Minibinder mutations against a Lamiales S-protein homolog

A loop phenylalanine, next to a proline, marks the site on this S-protein homolog from Lamiales where a 91-residue minibinder is modelled. All structures and outcomes here are computed, with a structure predictor's interface score standing in for an assay.

Target sequence: MKFTVHIVNNLPPNSPPLSLHCASKNDDLGHHNLTTNQDFHFSFCDNPFSTLFFCRFQWNNKNTSFDVYSAGWKYNRCEYGVCGYGVKSDGIYFSLYYPLKNLTKYRGW

Starting binder: DDYSVKLRFKNKKTGKIKSVTKEVDEDDDDADLKVSKDDDDGKYTVSGTKDVLKKLDIDKSDQEIRIFVKKDGEDDDDRAIIENFDKSILR

A model of the two together, with the target as the first chain:
Amino acid sequence: MKFTVHIVNNLPPNSPPLSLHCASKNDDLGHHNLTTNQDFHFSFCDNPFSTLFFCRFQWNNKNTSFDVYSAGWKYNRCEYGVCGYGVKSDGIYFSLYYPLKNLTKYRGW
Amino acid sequence: DDYSVKLRFKNKKTGKIKSVTKEVDEDDDDADLKVSKDDDDGKYTVSGTKDVLKKLDIDKSDQEIRIFVKKDGEDDDDRAIIENFDKSILR
């Protein structure tokens, strides 16, 4: 089944850039710097037991890391095939959709 | 031996996907799901009761169901069973 992860810089204009580093066990998706409203995304066909992607988020001397998609989740949060993440000043927000809408706070920095 | 069973439900009307992973102990007769492997053809059989569907909060009449099975300690690219079951998950 195909899933797409979207990571969007929802920070105010003129904020410091958002730095991302995403990888799976087998692939390094590289480092990316995003300015406001830029979108980093990738698609994959999941392996139902082993697919895992994780990202490190860095902004304004803050950082957090977590799995943006995991086959190991008790239930898959990406209920319409999209794992949407909006990065804001106070944390990372989740959306079932792209373009991002109905954002809920997923975690703080 | 133990198994990991992933149940993936897609609502036919909304496209909403629910996915649940269950660990199943082959020796636990009280498990909600039971897994057996046919030694002759290598196919997995998965069975359960109506209570499994209630615990999963899923309306089976509108669901496309796929079941994935992996035996612990084996690679998951071999002999994975993808089946649409209304009846076998209820047995």
């Amino acid at each position: 089944m195909k899933f797409t992860v979207h990571i969007v810089n929802n920070l105010p204009p003129n904020s410091p850039p958002l730095s991302l580093h995403c990888a799976s066990k087998n692939d390094d998706l590289g480092h990316h710097n995003l300015t406001t409203n830029q979108d980093f995304h990738f698609s994959f066909c999941d392996n139902p037991f082993s697919t895992l992607f994780f990202c490190r988020f860095q902004w304004n001397n803050k950082n957090t890391s977590f799995d943006v998609y995991s086959a190991g989740w008790k239930y898959n949060r990406c209920e319409y095939g999209v794992c949407g993440y909006g990065v804001k000043s106070d944390g990372i927000y989740f959306s079932l959709y792209y373009p991002l809408k109905n954002l809920t706070k997923y975690r703080g920095w | 031996d133990d198994y990991s069973v992933k149940l993936r439900f897609k609502n036919k009307k909304t496209g909403k996907i629910k996915s649940v992973t269950k660990e199943v102990d082959e020796d636990d007769d009280d498990a909600d799901l039971k897994v057996s492997k046919d030694d002759d053809d290598g196919k997995y059989t998965v069975s359960g009761t109506k209570d499994v569907l209630k615990k999963l909060d899923i309306d089976k009449s509108d669901q496309e169901i796929r079941i994935f099975v992996k035996k612990d300690g084996e690679d998951d690219d071999d002999r994975a069973i993808i089946e649409n079951f209304d009846k076998s998950i209820l047995r």

At the start, binder S4, K6, F68, K70 and D76 surround that phenylalanine, target F49. Binder R8 and K16 form salt bridges with target D46 and E79, respectively, and binder I17 pairs its backbone with that of E79. Every mutation is made in the binder, on the current lead.

1. K6H and R8I in strand 1, with G15A in strand 2, are predicted to diminish binding sharply. In the current lead, K6 hydrogen-bonds to the backbone of target P48 and A71, while R8 lies against target M1 and pairs with D46; G15 only grazes the target. The variant has no reliable pose. Lost reach and charge are plausible causes.

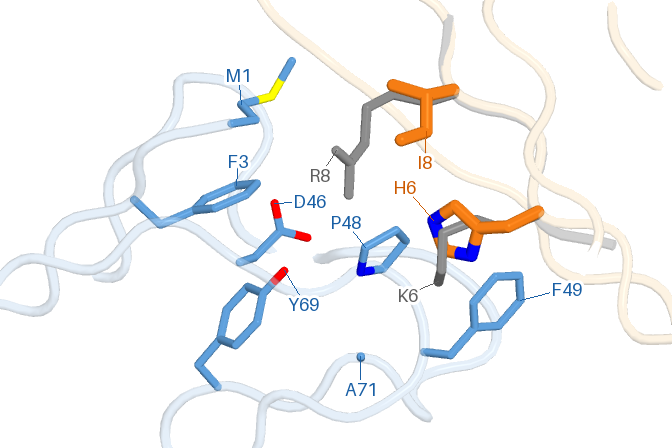
K6H and R8I laid onto the earlier pose near target M1, D46, P48 and F49, with old side chains gray, new ones orange and target residues blue. Here and below, any dashes link polar atoms that lie close in one sampled model; the text follows the consensus of the predictions, so the two can differ.

2. S19T in strand 2 and F68I in strand 5 underperform in silico. S19 is peripheral, whereas the F68 ring rests on target P48 and F49. Branched isoleucine may cover those rings poorly, but the variant cannot be placed with confidence.

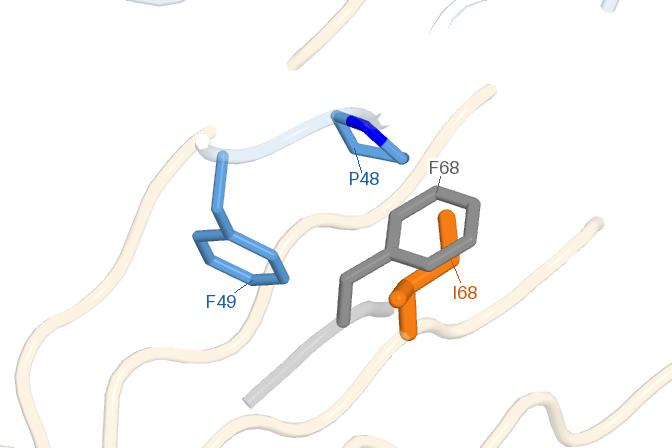
F68I beside target P48 and F49.

3. By the score, K6L with F68L is far inferior. Both original side chains meet target P48 and F49, and leucine offers neither lysine's hydrogen bonds nor phenylalanine's flat face. No dependable pose emerges, which suggests that hydrophobicity alone is insufficient here.

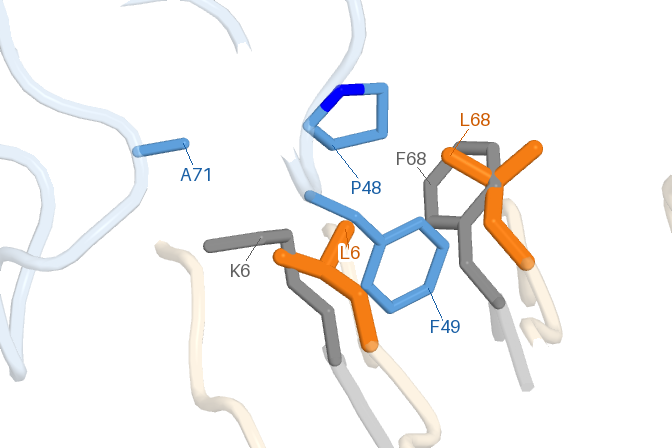
K6L and F68L near target P48, F49 and A71.

4. F68V and K70M, both in strand 5, are predicted to be severely damaging. The pair alters two contacts with target F49, shrinking one side chain and removing the other's charge. Poorer coverage of that ring may be responsible, though the new pose is uncertain.

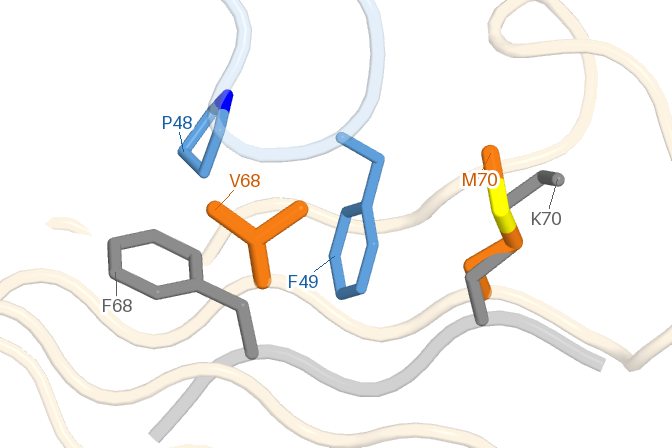
F68V and K70M with target P48 and F49.

5. R8H with F68W underperforms heavily in silico. Histidine, short and mostly neutral, is unlikely to keep arginine's salt bridge to target D46, and tryptophan may crowd target P48 and F49. Neither idea can be checked without a trustworthy pose. The starting design remains the current lead.

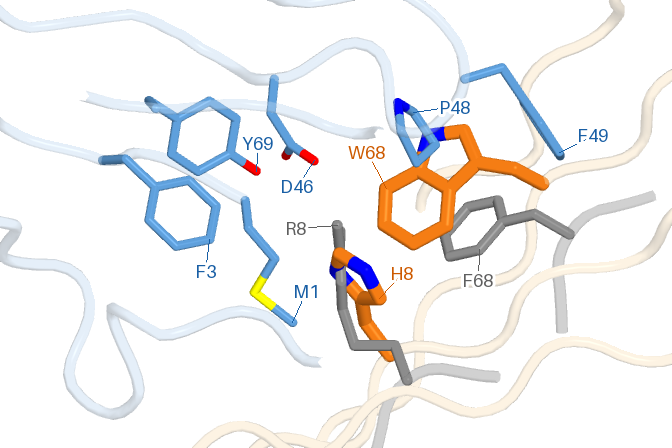
R8H and F68W near target M1, D46, P48 and F49.

6. R66Y and F68Y in strand 5 are predicted to boost binding, and both carry forward. R66 has no stable target contact, but Y66 lies against target M1, while Y68 keeps a ring on P48 and F49. The pose shifts, and binder R8 gains contact with target F3 and P48. Broader aromatic packing may explain the gain, though neither mutation is tested alone.

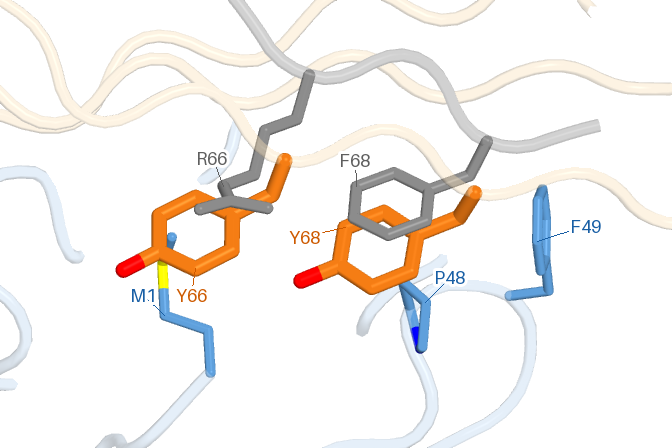
R66Y and F68Y with target M1, P48 and F49.

7. V69L in strand 5 and D78S in the following loop are predicted to be tolerated, with no clear change. Position 69 only brushes target F49 either way, and serine loses aspartate's faint contacts with target K25, N26 and T51. Both positions appear marginal despite a shift in pose, and neither mutation is kept.

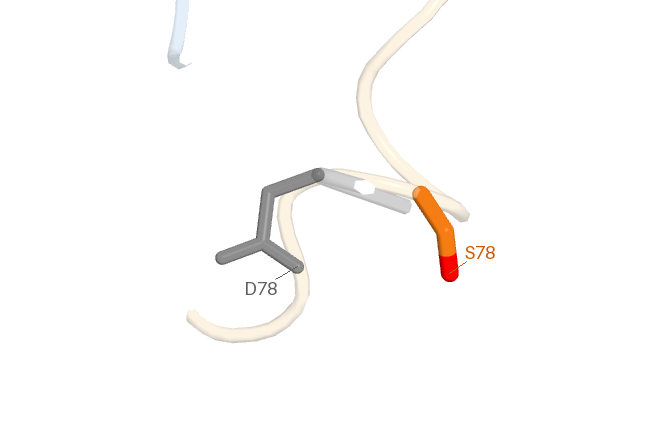
D78S, with the old binder laid onto the new pose and no target residue near enough to draw.

8. A80L in strand 6 and D86S in a loop leave the score about level. Alanine's contact with target F53 gives way to leucine's glancing contact with D46, while position 86 has no lasting contact in either form. The larger side chain seems to add nothing, and the current lead stands.

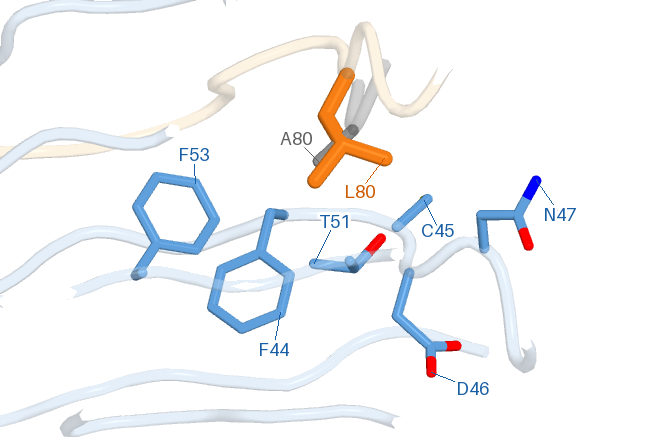
A80L near target F44, D46, T51 and F53.

9. Y66S with D78L is inferior by the score and is dropped. S66 gives up the contact with target M1, although L78 now reaches target N47. In the shifted pose, binder K6 loses its hydrogen bond to target P48, and binder R8 leaves target F3. This fits a useful role for Y66 without isolating it.

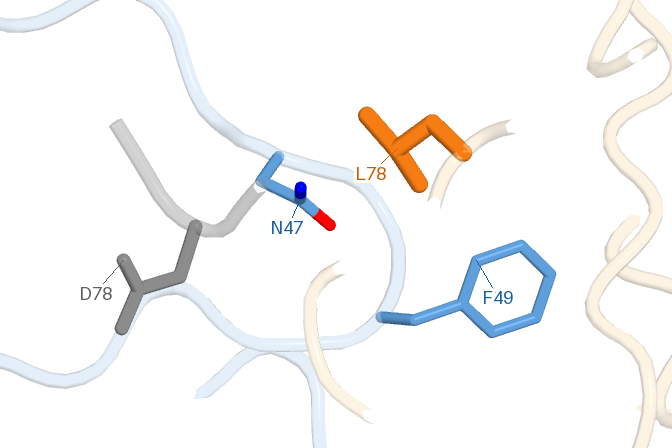
D78L near target N47 and F49, with the old binder laid onto the new pose.

10. S19K, with the loop mutations D76P and R79I, outperforms the current lead in silico and replaces it. K19 makes a new contact with target N76. Position 76 trades aspartate's hydrogen bonds to target N47 and S50 for proline's packing against F49 and a backbone bond to N47. I79 settles on target N47 and F49, whereas arginine only skims N26 and N47.

As the pose shifts, binder I17, Y68 and D77 gain hydrogen bonds to target N76, M1 and S50, respectively. Binder K6 loses its bonds to target P48 and A71, and R8 loses contact with target F3. The new bonds and a more nonpolar surround for F49 plausibly outweigh those losses.

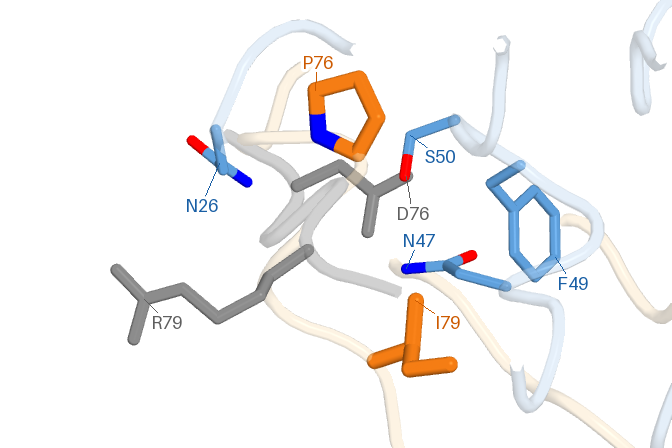
D76P and R79I near target N26, N47, F49 and S50.

11. K6I, D77M and I79H together are predicted to diminish binding and are not kept. I6 still meets target P48 and F49, as does H79, which also hydrogen-bonds to N47. M77, however, loses the bond to target S50. Binder R8 and K16 gain contacts while I17, K19 and Y68 lose some, so no single cause stands out.

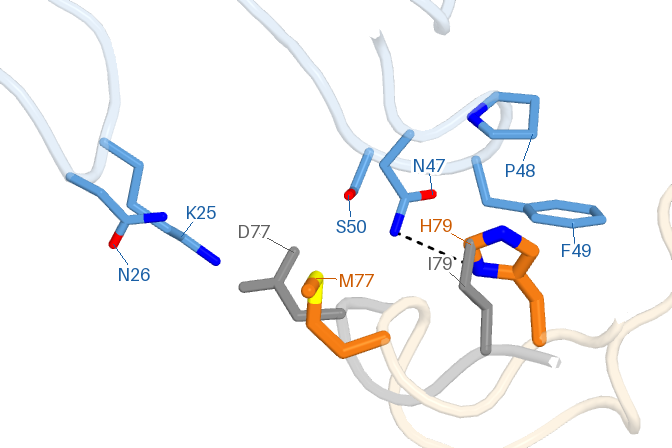
I79H and D77M near target K25, N47, P48, F49 and S50.

12. S4G, I17V and D77Q are far inferior by the score, so the current lead holds. G4 scarcely reaches target F49, and binder P76 also loses that contact. V17 keeps its backbone bonds and its contact with target M1, but no longer packs against F3 or E79. Q77 still bonds to target S50. Thinner packing from smaller side chains is a likely explanation, and glycine may also loosen strand 1.

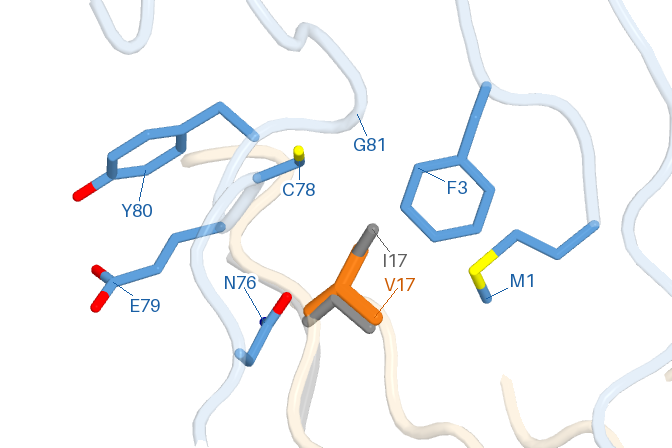
I17V among target M1, F3, N76 and E79.

13. I17L with K70V is predicted to be highly damaging and is discarded. L17 retains contact with target M1, F3 and E79 but loses the backbone bond to N76. V70 still touches target F49, and binder K6 and Y68 even gain contacts. These modest changes do not explain so large a fall.

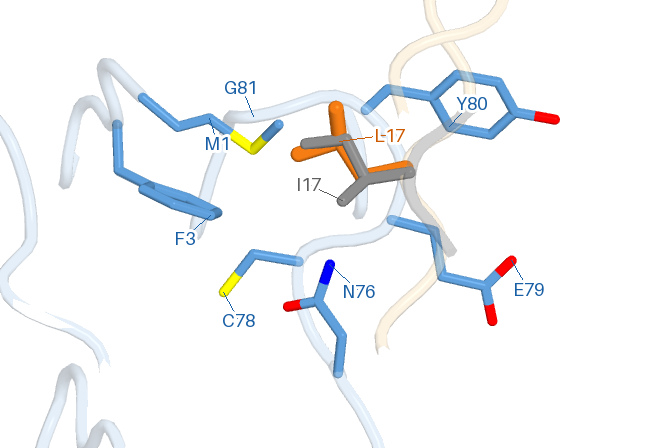
I17L among target M1, F3, N76 and E79.

14. S4A and K10Q in strand 1 are predicted to be advantageous, and both join the current lead. A4 touches target F49 as serine does, and Q10 stays at the rim, grazing target Y80 as well as M1. A methyl group may suit the ring better than a polar side chain, but the contacts change too little to show why the pair helps.

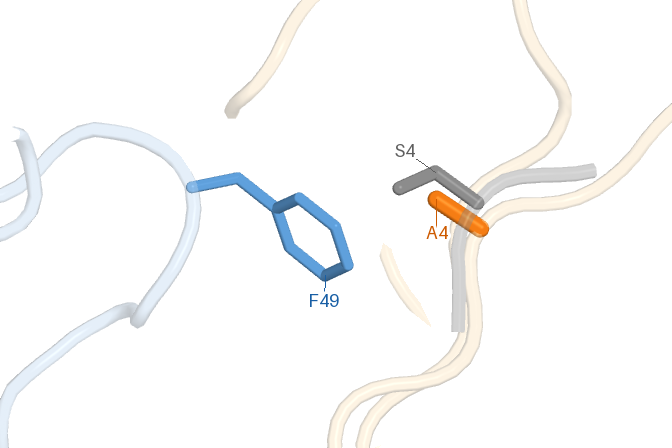
S4A beside target F49.

15. R8W, F9I and K16D underperform by a wide margin in silico and are rejected. This round removes the binder's positive partners for target D46 and E79, and D16 could repel E79. F9 makes only slight contact with target M1, so its replacement may act through the binder's fold. With no reliable pose, these remain inferences.

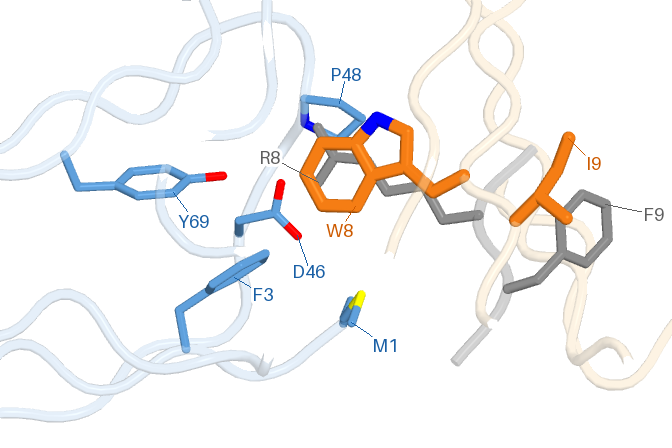
R8W and F9I near target M1, F3, D46, P48 and Y69.

16. K16M in strand 2 with E83T in strand 6 is inferior by the score and is not adopted. Methionine preserves packing against target Y80 but loses the salt bridge to E79. Position 83 has no stable target contact before or after, so the missing charge at 16 is the likelier cause.

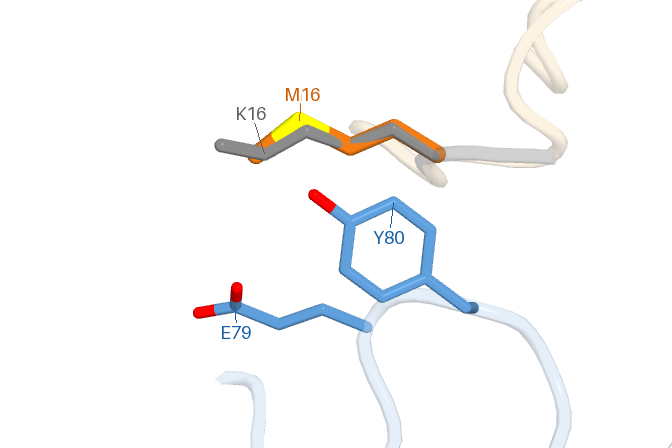
K16M beside target E79 and Y80.

The best design comes from round 14 and is far superior to the start by the score, with a confidently predicted interface. It carries S4A, K10Q, S19K, R66Y, F68Y, D76P and R79I.

Final binder: DDYAVKLRFQNKKTGKIKKVTKEVDEDDDDADLKVSKDDDDGKYTVSGTKDVLKKLDIDKSDQEIYIYVKKDGEDPDDIAIIENFDKSILR

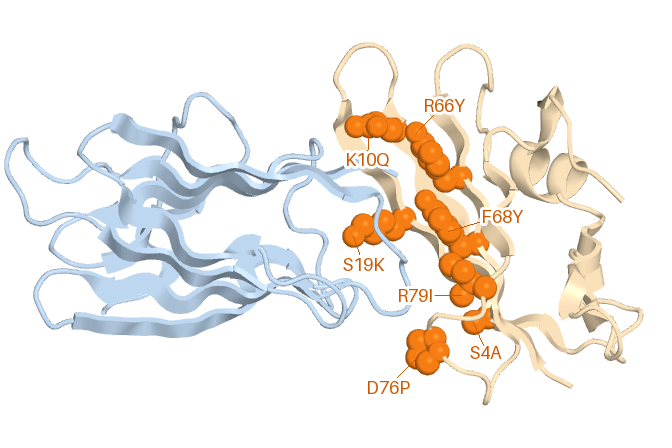
The final complex, with the target pale blue, the binder pale orange and side chains that differ from the start as orange spheres.

The predictions favor a binder that encloses target P48 and F49 with compact nonpolar residues (A4, P76, I79), long lysine chains (K6, K70) and a tyrosine ring (Y68). Around target M1 they favor an aromatic residue at binder position 66 and isoleucine at 17, whose backbone bonds to target N76 and E79. Complementary charges complete the modelled interface: binder R8 with target D46, binder K16 with target E79, and binder D77 with target K25.

The changes to avoid, all tested only in combinations, are removing those charges, replacing K6 or K70, putting an aliphatic residue or tryptophan at 68, shrinking position 4 to glycine or 66 to serine, and exchanging I17 even for valine or leucine.